# Fitting a minibinder to a YdhG-like domain

The site on this bacterial YdhG-like domain-containing protein poses a mixed chemical problem: its helices and loops expose leucines and tyrosines among small polar and charged residues. A binder must cover the greasy parts without stranding polar groups away from water.

Target: MTPPPPITDPGVAAVFQAYPEPLRERLLALRTLVYEAAPSPLTESLKWGQPAWRRTDGRGTTVRLDALKGVDGGHALYVHCQTSLVDTFRGLYGDQLRFEGDRAILLSLDQPAPREALAHCIGLALSYRT

Starting binder: HSSRRIYAPVIDVYPRSARRFRRKIERLKRRLRREYGELFRMAIEKEKKKVGGYHHFKLYVRVRDRRVYRRVKRELERFLRRLGVRFKISEMV

Co-folded model of the target and the binder:
Amino acid sequence: MTPPPPITDPGVAAVFQAYPEPLRERLLALRTLVYEAAPSPLTESLKWGQPAWRRTDGRGTTVRLDALKGVDGGHALYVHCQTSLVDTFRGLYGDQLRFEGDRAILLSLDQPAPREALAHCIGLALSYRT
Amino acid sequence: HSSRRIYAPVIDVYPRSARRFRRKIERLKRRLRREYGELFRMAIEKEKKKVGGYHHFKLYVRVRDRRVYRRVKRELERFLRRLGVRFKISEMV
Repeated sequence: MTPPPPITDPGVAAVFQAYPEPLRERLLALRTLVYEAAPSPLTESLKWGQPAWRRTDGRGTTVRLDALKGVDGGHALYVHCQTSLVDTFRGLYGDQLRFEGDRAILLSLDQPAPREALAHCIGLALSYRT
Repeated sequence: HSSRRIYAPVIDVYPRSARRFRRKIERLKRRLRREYGELFRMAIEKEKKKVGGYHHFKLYVRVRDRRVYRRVKRELERFLRRLGVRFKISEMV
């Protein structure tokens, strides 16, 4: 396994440090998965106060991660709501993943992260566009 | 439960008629779902922008079996060729 790049954006680092364990470990593992699924180099930043990744060449759309407020161990992977991405994800993984609206894949600590499904969805988001 | 590889090509398709193509590809999707059950999934996305005067669709495919994938790919290629539409298959590395 190739380690992901270190977190160099101080805002992103602060956000990850603020997550409670074991959620921080899970979200860092999902960060690693974002880099593993990426078709090209990514720019890491904060969007809406959330860790976010988009291809450095400006292609694709932004993927974000965050904890869900008020839901113990709850977290989500977000995509831009103006895309058809979540509809596509439902078509491919509706029997395996849970979704909220047009923007989120809902996750919990109750089960292992569904890495294959998530990697596929992340790759589609980062490759989104013509 | 999770040891099978997934086969997830994306197919770009460029039909002259979006409505006619949508109808036909949805029918094919339903047939493949009946035939292959949980091993096959497909999502159909129409792009907003045309390309060279043609409509543009992306077909996102997921198949959890190598032999089923070979059959599905062959069926999709035959279907698209019979419709006379240009298409490009991009396979996952």

All structures and binding outcomes here are computed predictions, not laboratory measurements. Target residues are labelled as such; all others belong to the binder.

## Design 1

Problem: Strand residue E45 hydrogen-bonds to target S84, Y60 covers target T88, L92 and L124, and S90 has no steady partner. Is E45→V + Y60→H + S90→F tolerated without loss of affinity?

Solution: Yes, predicted affinity even improves, making this the working design. The binder shifts: V45 meets target D87 and T88, H60 keeps target T88, and F90 lies against target R129, which gains a salt bridge from D12. No single change can be credited.

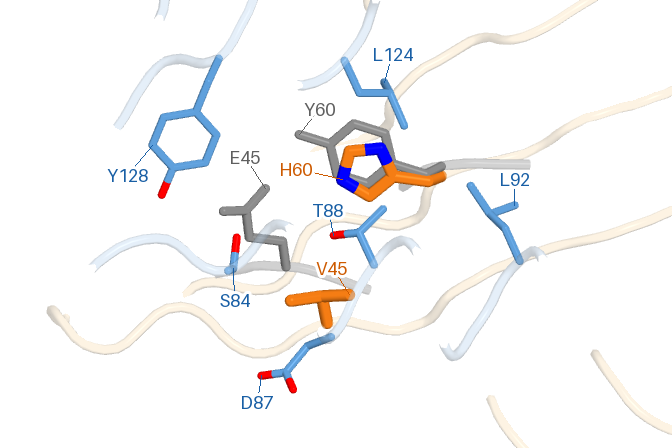
Y60→H and E45→V, with old side chains gray, new ones orange, and target residues including S84, D87 and T88 blue. Each close-up shows one of several predicted models, with close polar atoms joined by dashes; some don't hold up in repeat predictions, and the text doesn't count them.

## Design 2

Problem: Strand residue K58 hydrogen-bonds to target R129's backbone, H60 touches target T88, and helical Y69 makes no lasting contact. Could K58→Y + H60→Y + Y69→F boost binding?

Solution: No, predicted binding falls sharply. No reliable bound arrangement emerges, leaving the cause unresolved.

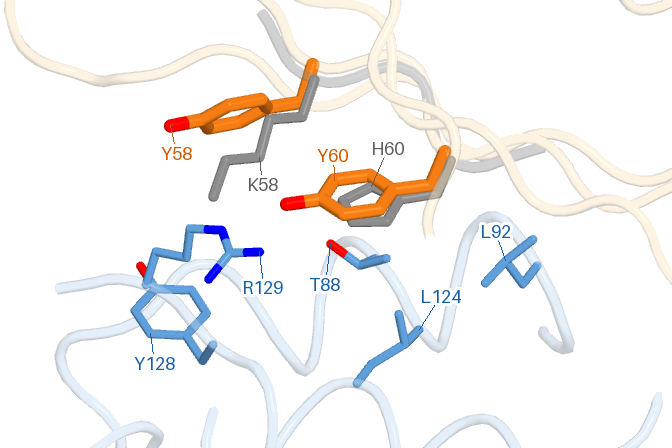
H60→Y and K58→Y near target T88, L124 and R129.

## Design 3

Problem: H60 rests on target T88. Would H60→Y alone strengthen the binder's grip?

Solution: No, the modelled grip weakens. Tyrosine also reaches target L124, but D12 and K58 lose their bonds to target R129, and E47 its bond to target S84. The larger ring may displace these polar contacts.

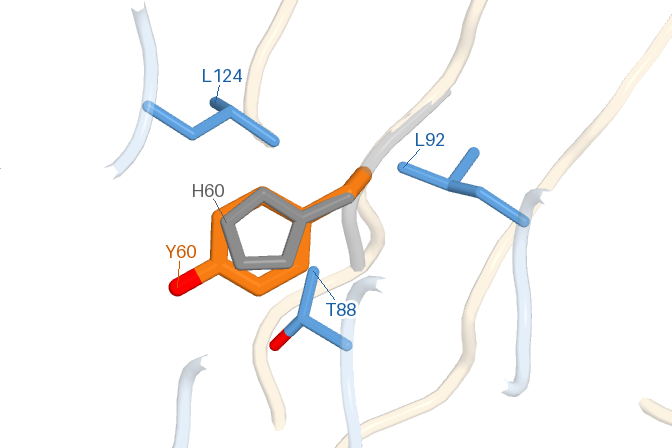
H60→Y beside target T88, L92 and L124.

## Design 4

Problem: V45, on the second strand, sits against target D87 and T88. Does V45→H weaken binding?

Solution: Yes, predicted binding drops greatly, and the binder cannot be placed with confidence. Histidine may be too bulky or polar here.

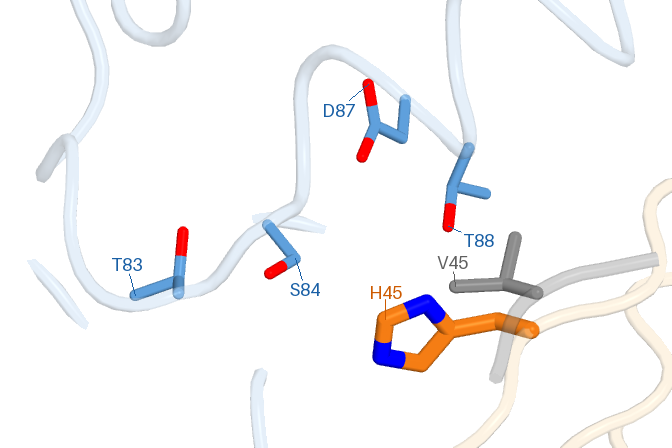
V45→H near target S84, D87 and T88.

## Design 5

Problem: Strand residue R62 hydrogen-bonds to target Y93, pairs with target E116 and leans on target H120. Is R62→H harmful or helpful to the complex?

Solution: Harmful, by prediction. H62 retains only target H120, probably lacking arginine's reach and charge. K29 and R33 engage target G91 and D95, but the bonds to target R129 and S84 disappear.

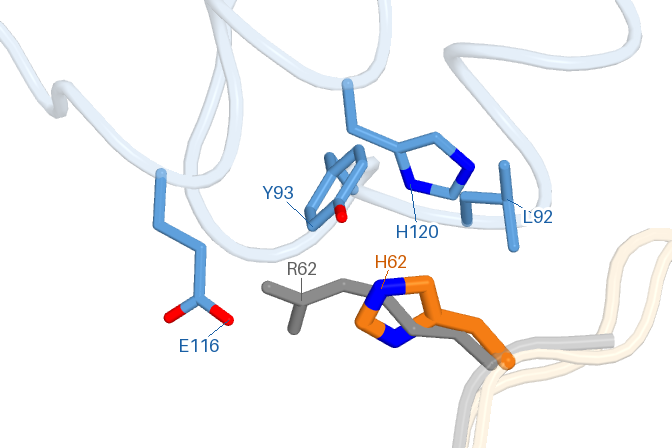
R62→H with target Y93, E116 and H120.

## Design 6

Problem: H60 contacts target T88 from the third strand. Is binding diminished in the H60→F variant?

Solution: Yes, computed binding is greatly diminished, with no dependable complex. Like tyrosine, phenylalanine may be too large for this spot.

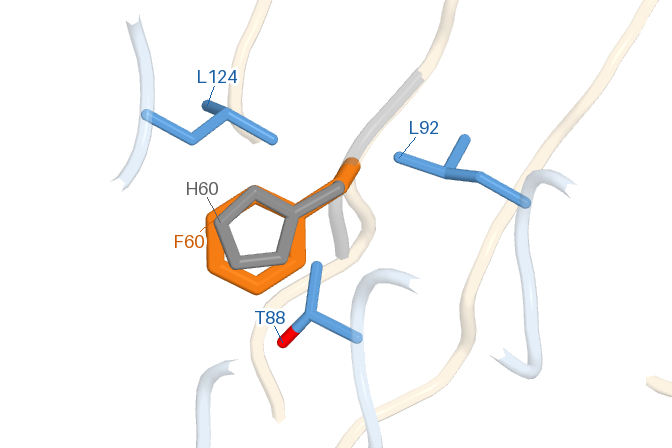
H60→F near target T88, L92 and L124.

## Design 7

Problem: Loop residue E47 hydrogen-bonds to target S84, while H60 and F90 touch target T88 and R129, respectively. Is E47→R + H60→R + F90→Y tolerated without loss of affinity?

Solution: No, much predicted affinity is lost, and the binder's placement becomes uncertain. The long, charged arginines are plausible culprits, but neither is tested alone.

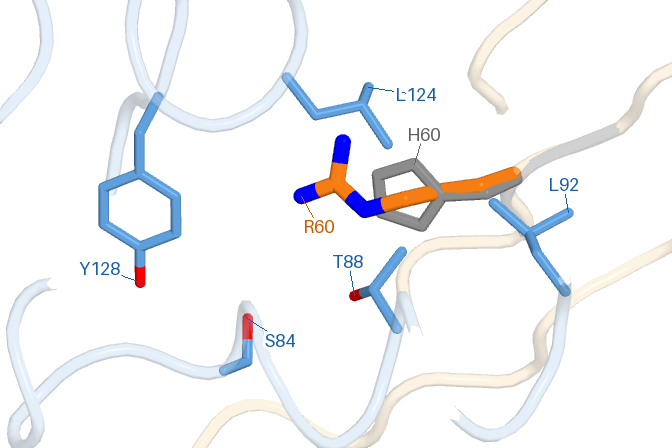
H60→R, overlaid on the earlier design's pose, near target T88, L92 and L124.

## Design 8

Problem: V61, on the third strand, has no steady target partner. Could V61→T boost binding?

Solution: Yes, binding is expected to rise, and T61 joins the working design. It only grazes target L92 and H120. I6 gains target H120, while R41 and R62 lose hydrogen bonds. These contacts do not clearly explain the gain.

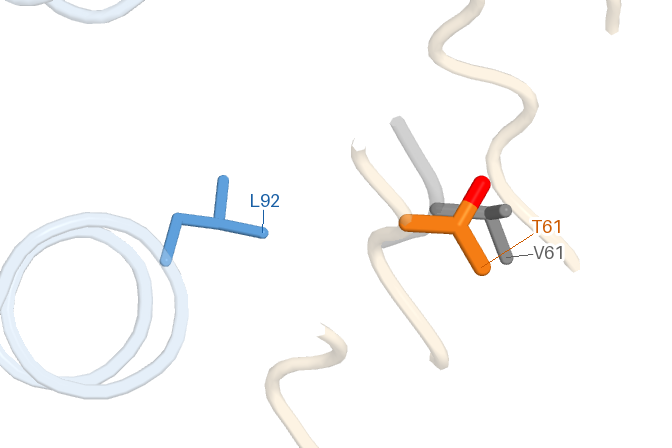
V61→T near target L92.

## Design 9

Problem: Strand residue A43 nestles against target T88, G91 and L92. Would A43→T strengthen the grip?

Solution: No, the predicted grip weakens. Threonine keeps those partners, but despite gains elsewhere, I6 leaves target H120 and V45 leaves target D87. Its branched side chain may crowd the target helix.

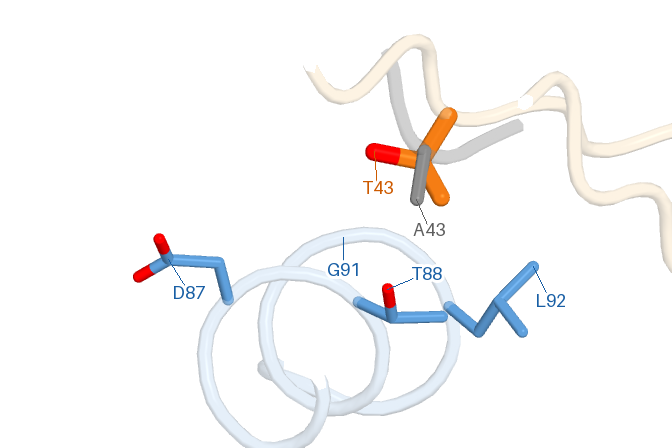
A43→T against target T88, G91 and L92.

## Design 10

Problem: K49 sits in a loop without lasting target contact. Does K49→N weaken binding?

Solution: No, modelled binding strengthens, and N49 joins the working design. It too lacks a partner, so the benefit is presumably indirect. R41 regains its hold on target Y93 and the backbone of target L92, while R62 leaves target Y93.

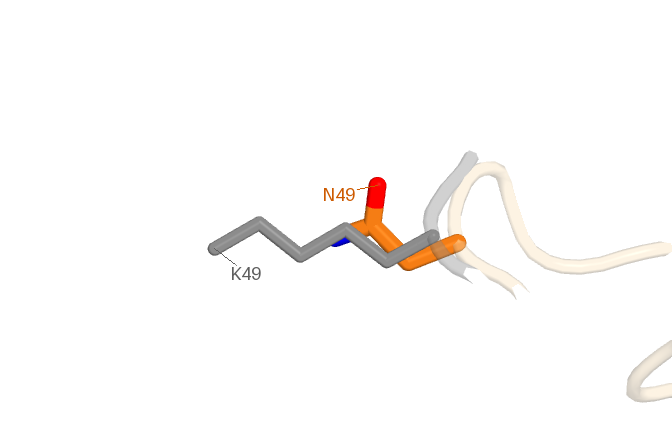
K49→N, with no target residue close enough to draw.

## Design 11

Problem: H60 touches target T88, loop residue R64 pairs with target E116, and F90 lies against target R129. Is H60→Y + R64→L + F90→K harmful or helpful?

Solution: It is predicted to be very harmful. Y60 covers target T88, L92 and L124, but L64 and K90 find no partners, and the bonds to target R129 and S84 vanish. Extra hydrophobic coverage apparently cannot repay these losses.

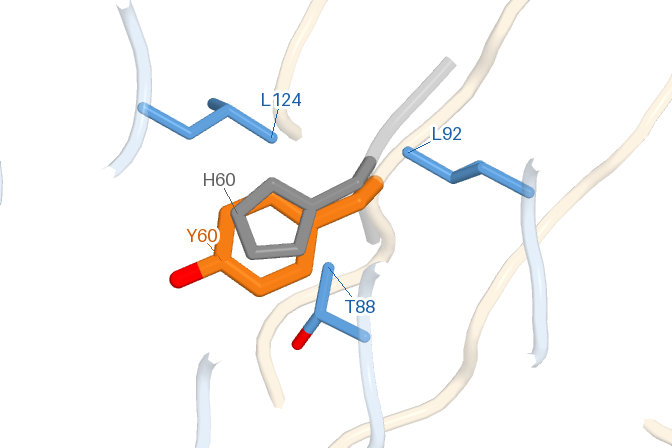
H60→Y with target T88, L92 and L124.

## Design 12

Problem: Loop residue I6 rests against target E116 and H120. Is binding diminished in the I6→R variant?

Solution: Yes, computed binding falls steeply. Arginine could in principle pair with the glutamate, yet makes no steady contact, and D12 and K58 release target R129. Isoleucine's nonpolar bulk probably helps seat the binder.

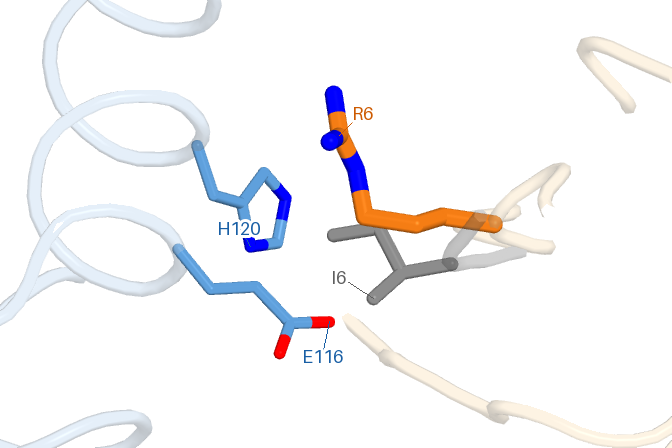
I6→R near target E116 and H120.

## Design 13

Problem: Terminal H1 has no steady partner, I6 touches target E116 and H120, and E47 bonds to target S84. Is H1→Q + I6→V + E47→H tolerated without loss of affinity?

Solution: No, predicted affinity drops heavily. None of the new residues holds the target, and the bonds to target R129 break. Valine may be too short, though its effect is not isolated.

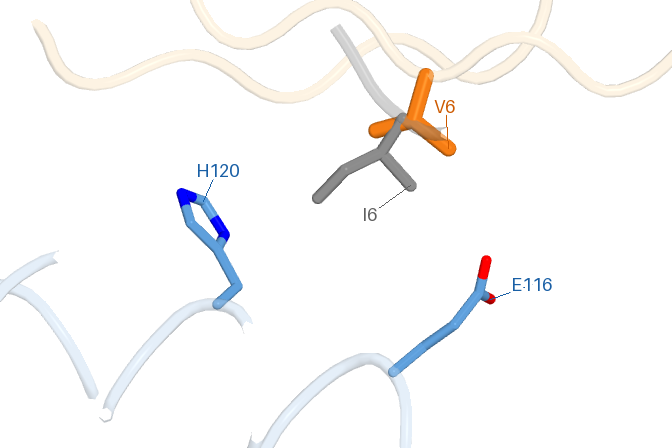
I6→V near target E116 and H120.

## Design 14

Problem: E47 hydrogen-bonds from its loop to target S84. Could E47→Q boost binding?

Solution: No, binding is expected to decline. Glutamine only brushes target S84. Since the two side chains are similar in size, the charged carboxylate probably matters as the stronger hydrogen-bond acceptor.

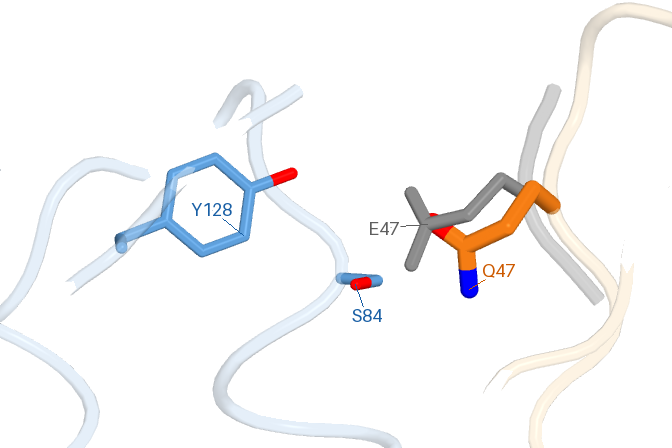
E47→Q with target S84 and Y128.

## Design 15

Problem: Among the loop residues, S3 has no lasting partner, E38 sits near the similarly charged target D95, and M92 touches target G123. Would S3→E + E38→K + M92→L strengthen the grip?

Solution: No, the modelled grip is far weaker. E3 and K38 make no steady contact, and the binder's new L92 meets target L124. H60 gains target L92, but A43 leaves it and R41 loses its backbone bond. That rearrangement may outweigh any relief from repulsion.

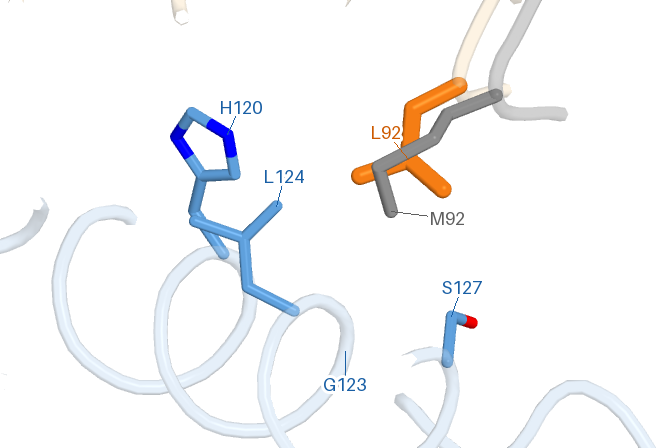
M92→L near target G123 and L124.

## Design 16

Problem: E47 bonds to target S84, K58 to target R129's backbone, and R62 engages target E116 and H120. Does E47→H + K58→Y + R62→N weaken binding?

Solution: Yes, predicted binding weakens drastically, leaving no trustworthy arrangement. Replacing polar anchors across the site probably removes too much support at once.

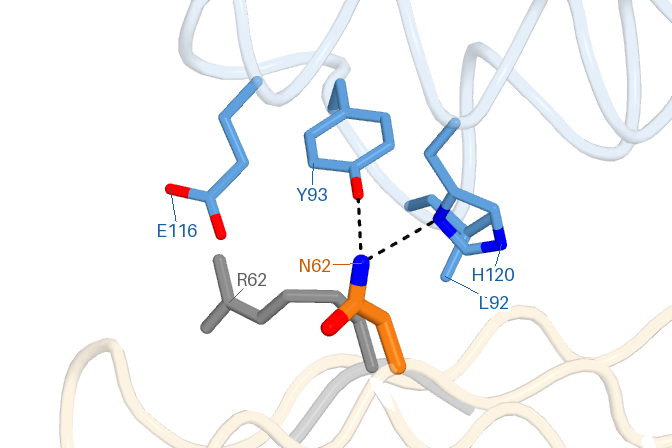
R62→N near target Y93, E116 and H120.

## Design 17

Problem: I6 touches target E116 and H120, strand residue D12 pairs with target R129, and T61 grazes target L92 and H120. Is I6→G + D12→T + T61→F harmful or helpful?

Solution: Strongly harmful in the prediction. The binder shifts, G6 and T12 lack partners, F61 only skims target L92, and K58 and F90 leave target R129. Losing both nonpolar packing and a salt bridge may be responsible.

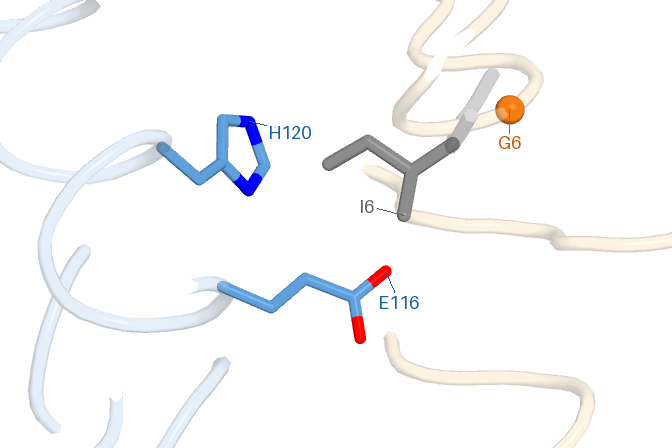
I6→G near target E116 and H120.

## What this target wants

The best binder is design 10, carrying E45→V + K49→N + Y60→H + V61→T + S90→F. It is predicted to bind far better than the start, with a confidently modelled interface.

Final binder: HSSRRIYAPVIDVYPRSARRFRRKIERLKRRLRREYGELFRMAIVKEKNKVGGYHHFKLHTRVRDRRVYRRVKRELERFLRRLGVRFKIFEMV

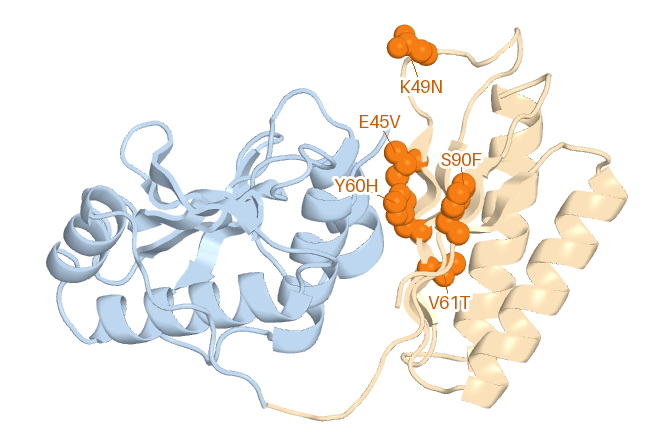
The final complex, with the target pale blue, the binder pale orange and the changed side chains as orange spheres.

The predictions favor compact side chains against target T88: alanine at 43, valine at 45 and histidine at 60. They favor nonpolar packing from I6 on target E116 and H120, and the best design also sets F90 against target R129 and M92 against target G123.

Charged side chains complete the interface. R41 pairs with target D95, R62 and R64 with target E116, and D12 with target R129. K58 bonds to target R129's backbone, and E47 to target S84. T61 and N49 appear to help indirectly.

The predictions argue against enlarging positions 43, 45 or 60, putting arginine at 6, neutralizing E47 or shortening R62. They also disfavor extra hydrophobic contact that costs the polar bonds to target S84 and R129.